Interviewer: What is the target, and where does the antibody sit on it? These are the sequences, with the starting design as an Fv of one heavy and one light variable domain.
Target: MSDRDDWDRFVAAIATEWVDNPTTRKILQLTSDKDLAMAIWACLRSQSLEWMQRAVPVLDGARPIDMLSSESAKDKLRWVLISNPWW
Starting design: VH: EVQLVESGGGLVKPGGSLKLSCAASGFTLGGYWSSWVRQTPEKRLEWVAMISFDGSEKYYPDSVKGRFTISRDNAKNTLYLQMSSLRSEDTAMYYCARLLKGPVFEYWGQGTLVTVSS VL: DIQMTQSPASQSASLGESVTITCLASQTIDSGLAWYQQKPGKSPQLLIYAANTLADGVPSRFSGSGSGTKFSFKISSLQAEDFVSYYCQQGYRSPLTFGGGTKLEIK

Predicted complex (target, then binder):
Amino acid sequence: MSDRDDWDRFVAAIATEWVDNPTTRKILQLTSDKDLAMAIWACLRSQSLEWMQRAVPVLDGARPIDMLSSESAKDKLRWVLISNPWW
Amino acid sequence: EVQLVESGGGLVKPGGSLKLSCAASGFTLGGYWSSWVRQTPEKRLEWVAMISFDGSEKYYPDSVKGRFTISRDNAKNTLYLQMSSLRSEDTAMYYCARLLKGPVFEYWGQGTLVTVSS
Amino acid sequence: DIQMTQSPASQSASLGESVTITCLASQTIDSGLAWYQQKPGKSPQLLIYAANTLADGVPSRFSGSGSGTKFSFKISSLQAEDFVSYYCQQGYRSPLTFGGGTKLEIK
């Protein structure tokens, strides 16, 4: 099963937990990608914005906010969100 | 409303086996990593198993490795813990939990009691 | 394994006071610490994660601080429902481990 199929199933599973609040609006603004914004909210909740600005070890010290510039960088971020329960 | 309900606890003799279930409602279990955590009679909390959202990865502490198996059936929105070779020190309240990244235990069920006694 | 040493094991306080509970990790866990509340006969409930982030719906009188090996959990303006048990937990590295707990009792 491809990584994209895994991502699509994950997003479908957590989509109903998306809510409209100041935090989720900011995640959506920063990502410009609804599926990615929903995934970040589902995994991190109130920590979402802090996590996006943190140097994350499983991303080799990159910040999630700096991983939004290409689909290749976003794919690494997507994989970290679904495959890894650590920061 | 997110809800987790454990069942299958009971009294079992040392060396025995037991399978716990955790029914999830109000959310889709397959979107989340999940875990079992137990609380001993002395009130100490111990993590006992963790499973990836699709069941492809499973993790255990050394104290239960080889004796306990976590599993999930996402079509039934249910998490399981198969316990075998049970010992008196496995006596505890067993909780299932939904994980956030950290990992941290975001939501917990009410627990099911396992008593291992001769 | 990362040992979490939680202190004190028990604490008395009066309504309206503030209390601080401490967890020490045997090695660095960066900010990978959570705090849980457990009322008698109930399961634990998440209060704080990532050392200082309040879980949804948790009152602002609860706070957490620290990083590395030393962490603090503070309750300001204690209310009657706060006199229950609290646990810290590290999620930095397997196996996941908890502190021994703190029982908060009304004076």

Designer: It is a DUF2384 domain-containing protein from Xanthomonadaceae. The site is mostly helical: Asp6, Phe10, Ala13, Ile14 and Glu17 lie on one helix, Ala42 to Trp51 form a second stretch, and Val80 to Ser83 lead into a tail, Asn84 to Trp87. It is largely greasy, with charges at Asp6, Glu17 and Arg45. I prefix binder residues H: or L: and leave target residues bare; numbers run sequentially along each chain. Everything here, structures and binding effects alike, is computed from predicted models of the interface, not measured.

Interviewer: Trial 1 is L:Arg93→Leu. What does the arginine do?

Designer: It sits in CDR-L3 and only grazes Trp86. The variant is predicted to bind about as well, so the incumbent stays. Leu93 grazes the same tryptophan, which probably explains the small effect: neither side chain has much of a role there.

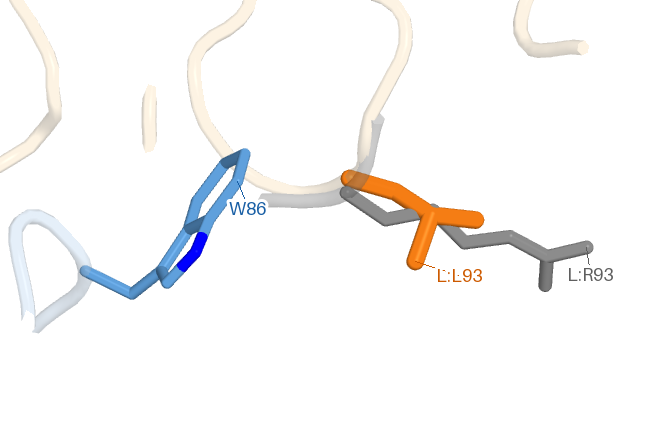
Close-up of L:Arg93→Leu beside Trp86, with the old side chain in gray, the new one in orange and the target in blue. In every panel, a dashed line is a polar contact in that particular model; the discussion ignores those that don't recur across predictions.

Interviewer: Trial 2 combines H:Tyr32→Arg, H:Arg98→Asn and H:Pro103→Ile.

Designer: In CDR-H1, Tyr32 packs against Ile14 and hydrogen-bonds to Glu17. In CDR-H3, Arg98 forms a salt bridge with Glu17, though near the like-charged Arg45, and Pro103 lies on Pro85 and Trp86. Predicted binding is essentially unchanged, and the incumbent stays. Arg32 now makes the salt bridge to Glu17, Asn98 touches nothing steadily, and Ile103 keeps both of proline's contacts. Plausibly, one positive charge simply stands in for another.

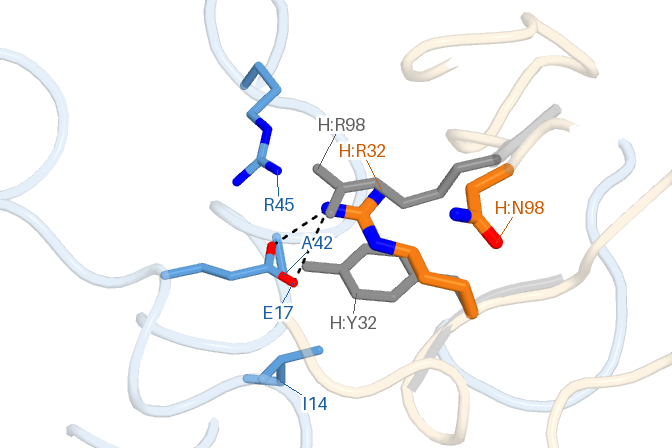
Close-up of H:Tyr32→Arg and H:Arg98→Asn near Ile14, Glu17, Ala42 and Arg45.

Interviewer: Trial 3 has H:Leu100→Val, H:Pro103→Tyr and L:Tyr92→Asn.

Designer: Leu100, in CDR-H3, packs on Cys43 and Arg45; Pro103 covers Pro85 and Trp86; Tyr92, in CDR-L3, skims Trp86. This trio is predicted to bind much worse, so the incumbent stays. The model finds no reliable placement for the variant, so there are no new contacts to read, and nothing shows which mutation is to blame.

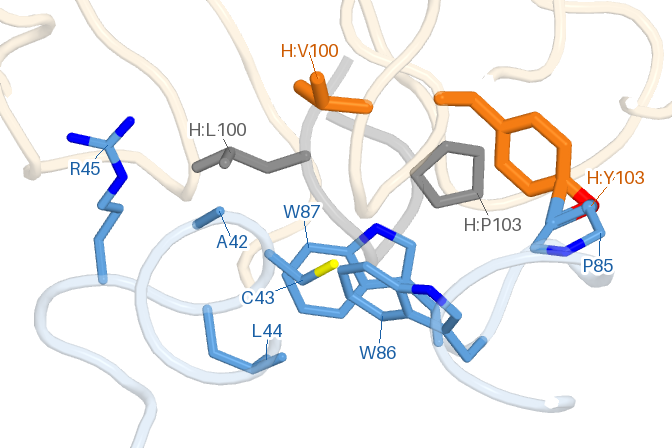
Close-up of H:Pro103→Tyr and H:Leu100→Val near Cys43, Leu44, Arg45, Pro85 and Trp86.

Interviewer: Trial 4 is H:Pro103→Gly alone.

Designer: That removes the proline ring resting on Pro85 and Trp86. The result is predicted to bind about equally well, leaving the incumbent in place. Gly103 pairs backbone to backbone with Pro85, while H:Trp33 reaches Asn84 and H:Tyr59 reaches Trp86. Those contacts may make up for the lost ring.

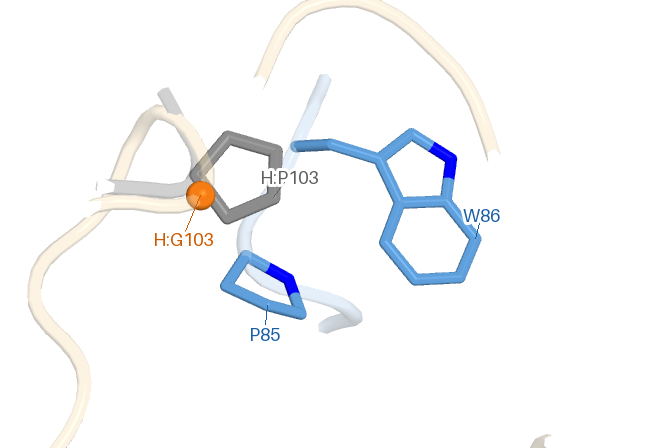
Close-up of H:Pro103→Gly near Pro85 and Trp86.

Interviewer: Trial 5 keeps that glycine mutation and adds H:Lys101→Met and L:Ser94→Asn.

Designer: Lys101, in CDR-H3, is buried among Cys43, Leu44, Val80, Leu81 and Trp87. Its side chain also bonds to the backbone of Val80, Asn84 and Trp86. L:Ser94, in CDR-L3, packs on Trp86. The combination is predicted to bind better and becomes the incumbent. Met101 gives up the side-chain hydrogen bonds but stays packed in the pocket and adds Trp51; Asn94 stays on Trp86. An uncharged side chain probably suits such greasy surroundings better. Pro103→Gly alone changes little, but the trial doesn't separate the other two mutations.

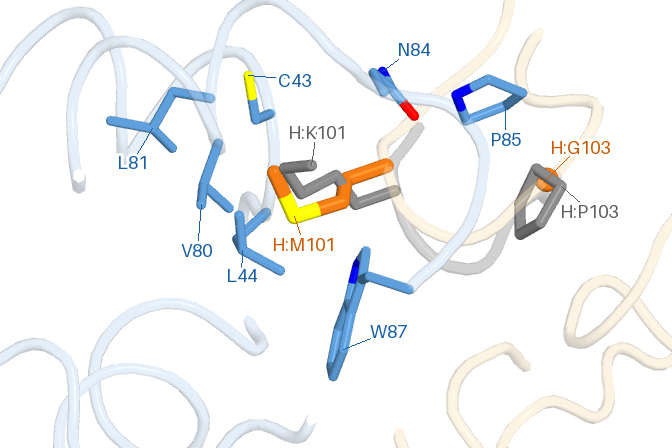
Close-up of H:Lys101→Met and H:Pro103→Gly near Cys43, Leu44, Val80, Leu81 and Pro85.

Interviewer: Trial 6 brings H:Asp54→Asn, L:Leu33→Val and L:Tyr92→Asn.

Designer: Asp54, in CDR-H2, sits near Asp6, negative beside negative. L:Leu33, in CDR-L1, has no steady contact, and L:Tyr92 brushes Trp86 and Trp87. The set is predicted to bind better, and it replaces the incumbent. Asn54 still skims Asp6 but without the charge, L:Val33 remains out of contact, and L:Asn92 grazes only Trp87. Easing the repulsion at Asp6 is a likely contributor, though the three mutations are never separated.

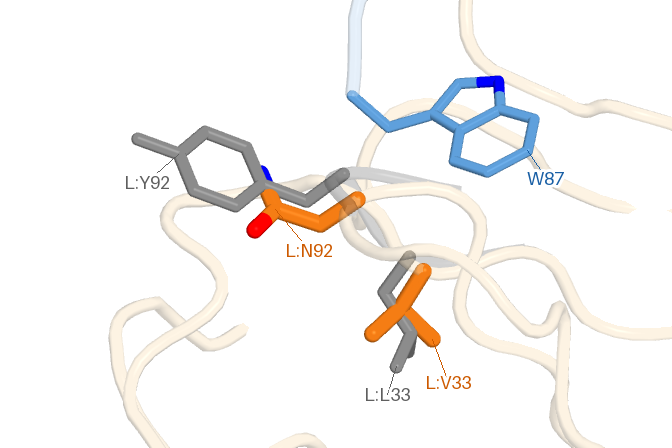
Close-up of L:Tyr92→Asn and L:Leu33→Val near Trp87.

Interviewer: In trial 7, H:Phe53→Val, H:Met101→Arg and L:Arg93→Tyr go in together.

Designer: Phe53, in CDR-H2, packs on Phe10 and Ile82. Met101 fills the pocket lined by Cys43, Leu44, Trp51, Val80 and Leu81, and L:Arg93 has no steady contact. The variant is predicted to bind much worse; the incumbent holds. Val53 loses Phe10 and only skims Ile82. Arg101 regains bonds to the backbone of Val80, Asn84 and Trp86 but loses its backbone pairing with Cys43. A shorter side chain at 53 and a charge at 101 both look unfavorable, but their shares are unknown.

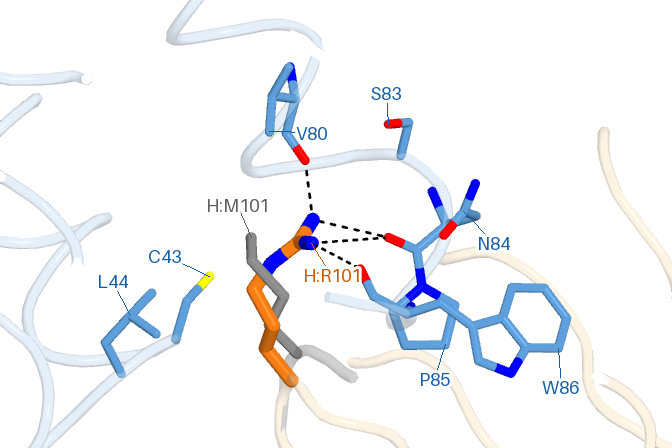
Close-up of H:Met101→Arg near Cys43, Leu44, Val80, Asn84 and Trp86.

Interviewer: Trial 8 tests H:Gly31→Val, H:Met101→Tyr and L:Asn92→Val.

Designer: Gly31, in CDR-H1, brushes Phe10, Ala13 and Ile14; Met101 occupies the same pocket as before; L:Asn92 skims Trp87. Together these changes are predicted to bind much worse, and the incumbent stays. The variant has no trustworthy pose. Added bulk at 31 or 101 may be hard to fit, but that is only a guess.

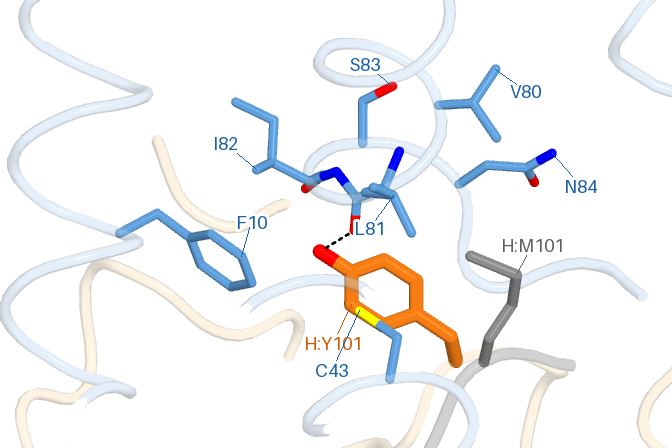
Close-up of H:Met101→Tyr near Cys43, Val80, Leu81, Ile82 and Asn84.

Interviewer: Trial 9 is L:Ala55→Asp.

Designer: Ala55 belongs to CDR-L2 and has no steady contact with the target. The mutant is predicted to bind just about as well, so the incumbent is unchanged. Asp55 makes no contact either, which fits the flat result. L:Leu96 does settle on Trp86, without visible benefit.

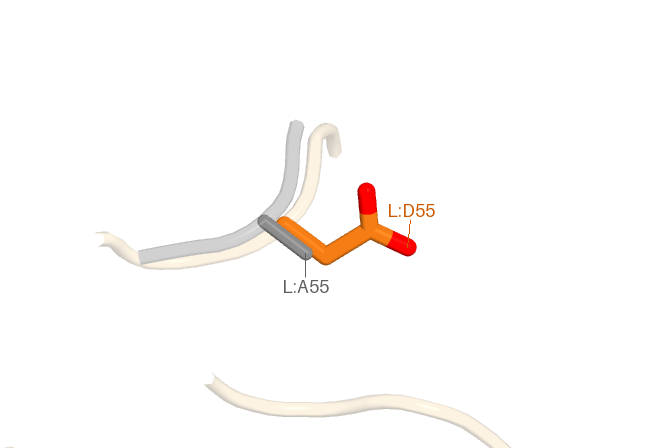
Close-up of L:Ala55→Asp, with no target residue close enough to be drawn.

Interviewer: Trial 10 changes H:Phe53→Trp, H:Asn54→Gln and H:Leu100→Ser.

Designer: Phe53 packs on Phe10 and Ile82, Asn54 skims Asp6, and Leu100 leans on Arg45. The triple mutant is predicted to bind much worse, and the incumbent remains. No dependable arrangement emerges. The larger Trp53 may not fit, and Ser100 offers less surface for packing, but the trial can't apportion the loss.

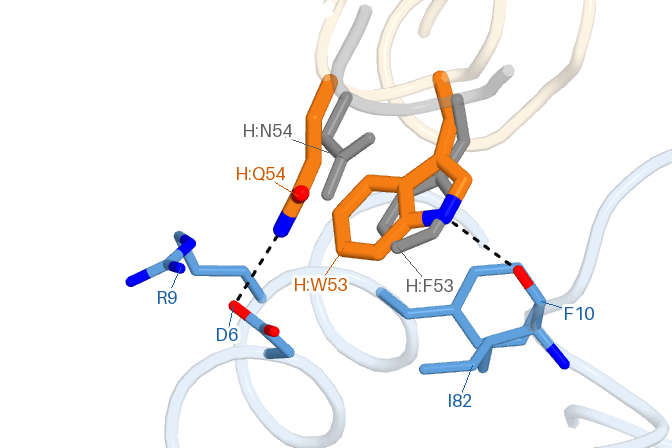
Close-up of H:Phe53→Trp and H:Asn54→Gln near Asp6, Arg9, Phe10 and Ile82.

Interviewer: Trial 11 has H:Trp33→Phe, H:Leu99→Ala and L:Asn94→Ser.

Designer: Trp33, in CDR-H1, packs on Ser83 and Pro85 and bonds to the backbone of Ile82. H:Leu99 and L:Asn94 have no steady contact. Predicted binding becomes much worse, so the incumbent stands. Phe33 keeps the packing but not the hydrogen bond, Ala99 still touches nothing, and L:Ser94 packs on Trp86. Elsewhere, H:Met101 loses its backbone pairing with Cys43. The smaller ring at 33 may be part of the cause, but the mutations come as a group.

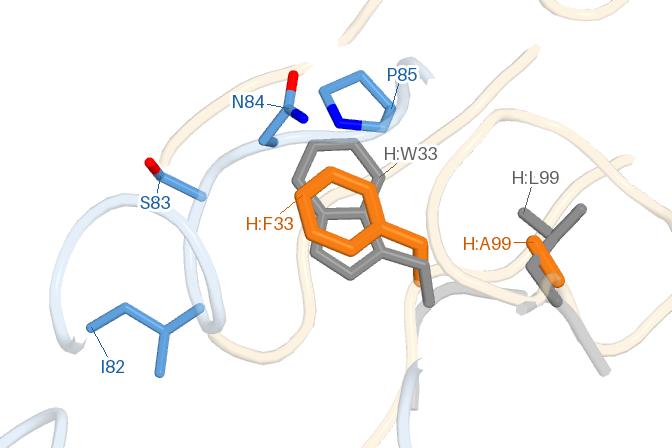
Close-up of H:Trp33→Phe and H:Leu99→Ala near Ile82, Ser83, Asn84 and Pro85.

Interviewer: Trial 12 isolates that position with H:Trp33→Arg.

Designer: The same tryptophan contacts are at stake: Ser83, Pro85 and the backbone of Ile82. This single mutation is predicted to bind much worse, and the incumbent stays. The model can't place the variant with confidence. Arginine probably can't replace the broad aromatic surface that tryptophan lays against Pro85.

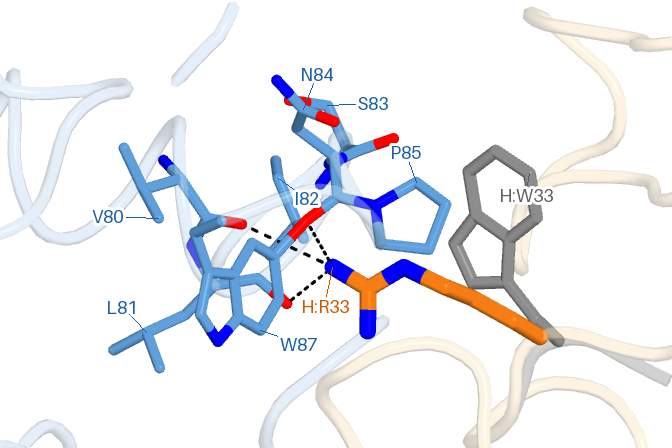
Close-up of H:Trp33→Arg near Ile82, Ser83, Asn84 and Pro85.

Interviewer: Trial 13 is H:Phe27→Trp, H:Thr28→Ile and L:Tyr49→Ser.

Designer: In CDR-H1, Phe27 skims Glu17 and Thr28 packs on Ala13. L:Tyr49, a framework residue, packs on Gln47 and bonds to the backbone of Leu44, Ser46 and Gln47. The variant is predicted to bind much worse; the incumbent is kept. Trp27 and Ile28 retain their contacts, whereas L:Ser49 keeps only a hydrogen bond to Gln47. The short serine is therefore the likelier culprit, though not a proven one.

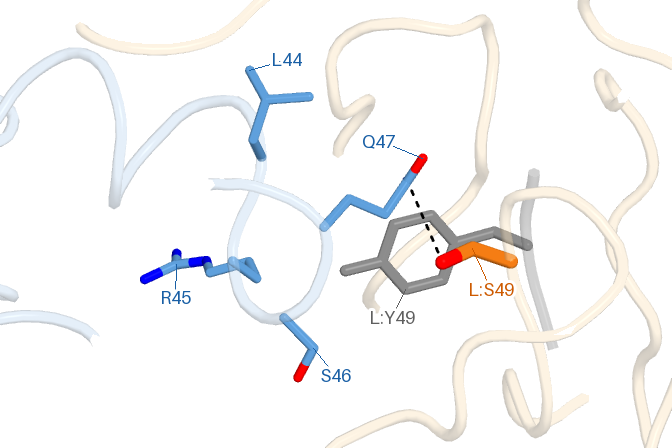
Close-up of L:Tyr49→Ser near Leu44, Arg45, Ser46 and Gln47.

Interviewer: Trial 14 combines H:Tyr32→Phe, H:Gly102→Ser and L:Tyr49→Arg.

Designer: Tyr32 packs on Ile14 and bonds to Glu17 and Arg45, Gly102 skims Trp86, and L:Tyr49 makes the contacts just described. Again the prediction is much worse binding, with no change of incumbent. Phe32 packs on Ile14 and Glu17 but loses the hydrogen bonds, and Ser102 only brushes Pro85 and Trp86. L:Arg49 ends up against Arg45, where like charges probably hurt, though the blame can't be assigned to one mutation.

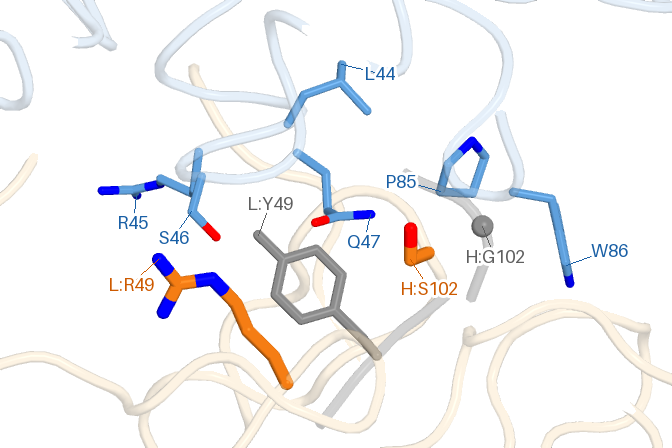
Close-up of L:Tyr49→Arg and H:Gly102→Ser near Leu44, Arg45, Gln47, Pro85 and Trp86.

Interviewer: Trial 15 uses H:Phe53→Gln, H:Gly102→Pro and L:Tyr49→His.

Designer: Here Phe53 gives up its packing on Phe10 and Ile82, Gly102 its light touch on Trp86, and L:Tyr49 its bonds along Leu44 to Gln47. The result is predicted to bind much worse, and the incumbent survives. The variant's pose is too uncertain to interpret. Polar Gln53 seems a poor match for Phe10 and Ile82, but any of the three could matter.

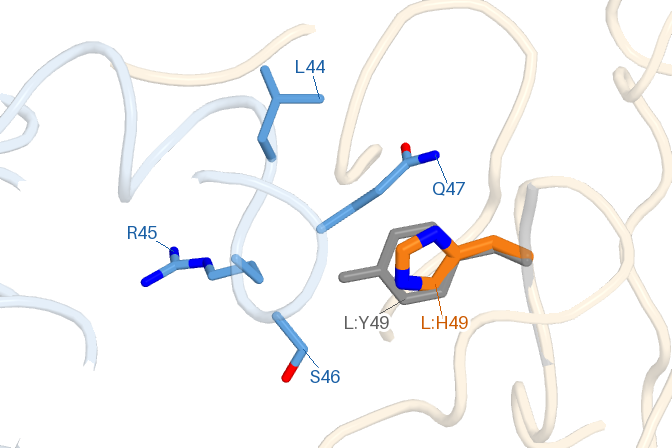
Close-up of L:Tyr49→His, laid onto the earlier design's pose, near Leu44, Arg45, Ser46 and Gln47.

Interviewer: Trial 16 is H:Tyr32→Gly, a single mutation.

Designer: It strips away the packing on Ile14 and the hydrogen bonds to Glu17 and Arg45. Even so, the variant is predicted to bind much better and becomes the incumbent. Gly32 merely skims Phe10. H:Thr28 gains a bond to the backbone of Ala13 and L:Leu96 packs on Trp86, while H:Trp33 loses its bond to the backbone of Ile82. These modest shifts don't really explain so large a gain; relief of crowding is possible, but the contacts don't show it.

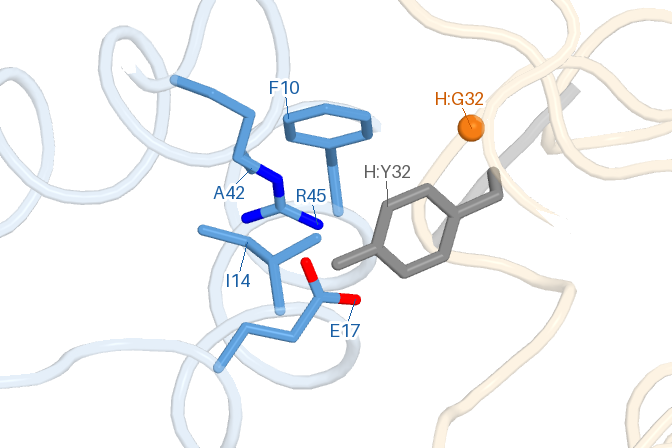
Close-up of H:Tyr32→Gly near Phe10, Ile14, Glu17 and Arg45.

Interviewer: Trial 17 is H:Met50→Tyr.

Designer: Met50, in CDR-H2, packs on Pro85 and Trp86. The tyrosine version is predicted to bind much worse, so the incumbent stays. Tyr50 only grazes those two residues, H:Tyr59 comes off Trp86, and L:Asp30 loses its salt bridge with Arg54. The bulkier, stiffer ring probably fits less well than flexible methionine.

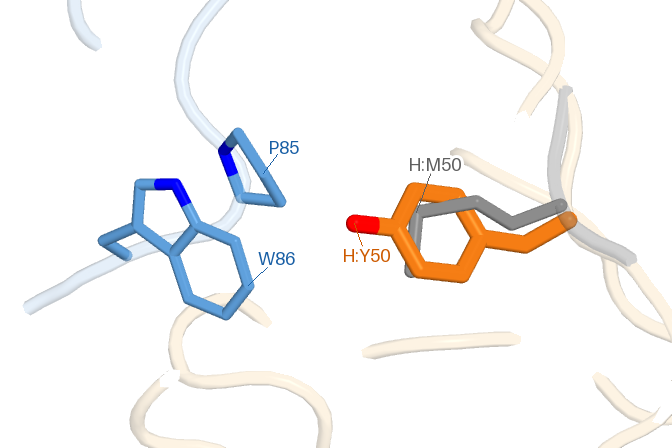
Close-up of H:Met50→Tyr near Pro85 and Trp86.

Interviewer: Which design is best overall, then?

Designer: The one from trial 16, predicted to bind much better than the start. It carries H:Tyr32→Gly, H:Asp54→Asn, H:Lys101→Met, H:Pro103→Gly, L:Leu33→Val, L:Tyr92→Asn and L:Ser94→Asn.
Final design: VH: EVQLVESGGGLVKPGGSLKLSCAASGFTLGGGWSSWVRQTPEKRLEWVAMISFNGSEKYYPDSVKGRFTISRDNAKNTLYLQMSSLRSEDTAMYYCARLLMGGVFEYWGQGTLVTVSS VL: DIQMTQSPASQSASLGESVTITCLASQTIDSGVAWYQQKPGKSPQLLIYAANTLADGVPSRFSGSGSGTKFSFKISSLQAEDFVSYYCQQGNRNPLTFGGGTKLEIK

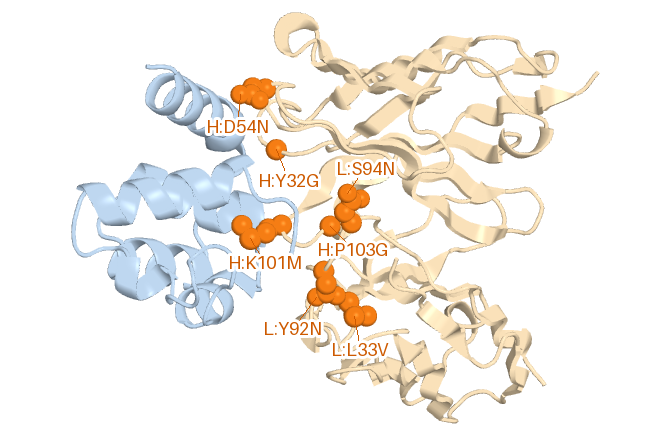
The whole final complex, with the target in pale blue, the binder in pale orange and the side chains that differ from the start as orange spheres.

Interviewer: What does this target want from a binder?

Designer: The predictions favor a greasy core with charges only where they find partners. The clearest evidence comes from single mutations. H:33 favors tryptophan against Ser83 and Pro85, and arginine fails there; the bond to Ile82 seems dispensable, since the best design lacks it. H:50 favors methionine over tyrosine on Pro85 and Trp86. H:32 favors glycine over tyrosine, for reasons the contacts leave open.

Other lessons are less certain because mutations came together. H:101 appears to want methionine in the pocket around Cys43, Leu44, Val80 and Leu81; lysine gives way to it in an improved set, and arginine and tyrosine appear only in failing ones. Phenylalanine at H:53, leucine at H:100 and tyrosine at L:49 look worth keeping, as every replacement tried sits in a failing group. At H:54, asparagine seems preferable to aspartate beside Asp6.

For charge, H:Arg98 pairs with Glu17, H:Glu106 with Arg45 and L:Asp30 with Arg54. The things to avoid are unpaired charge in the greasy pocket, like charges facing Asp6 or Arg45, and extra bulk at H:50. There is freedom at H:103, where glycine does as well as proline, and at L:55 and L:93, where the single mutations tried change little.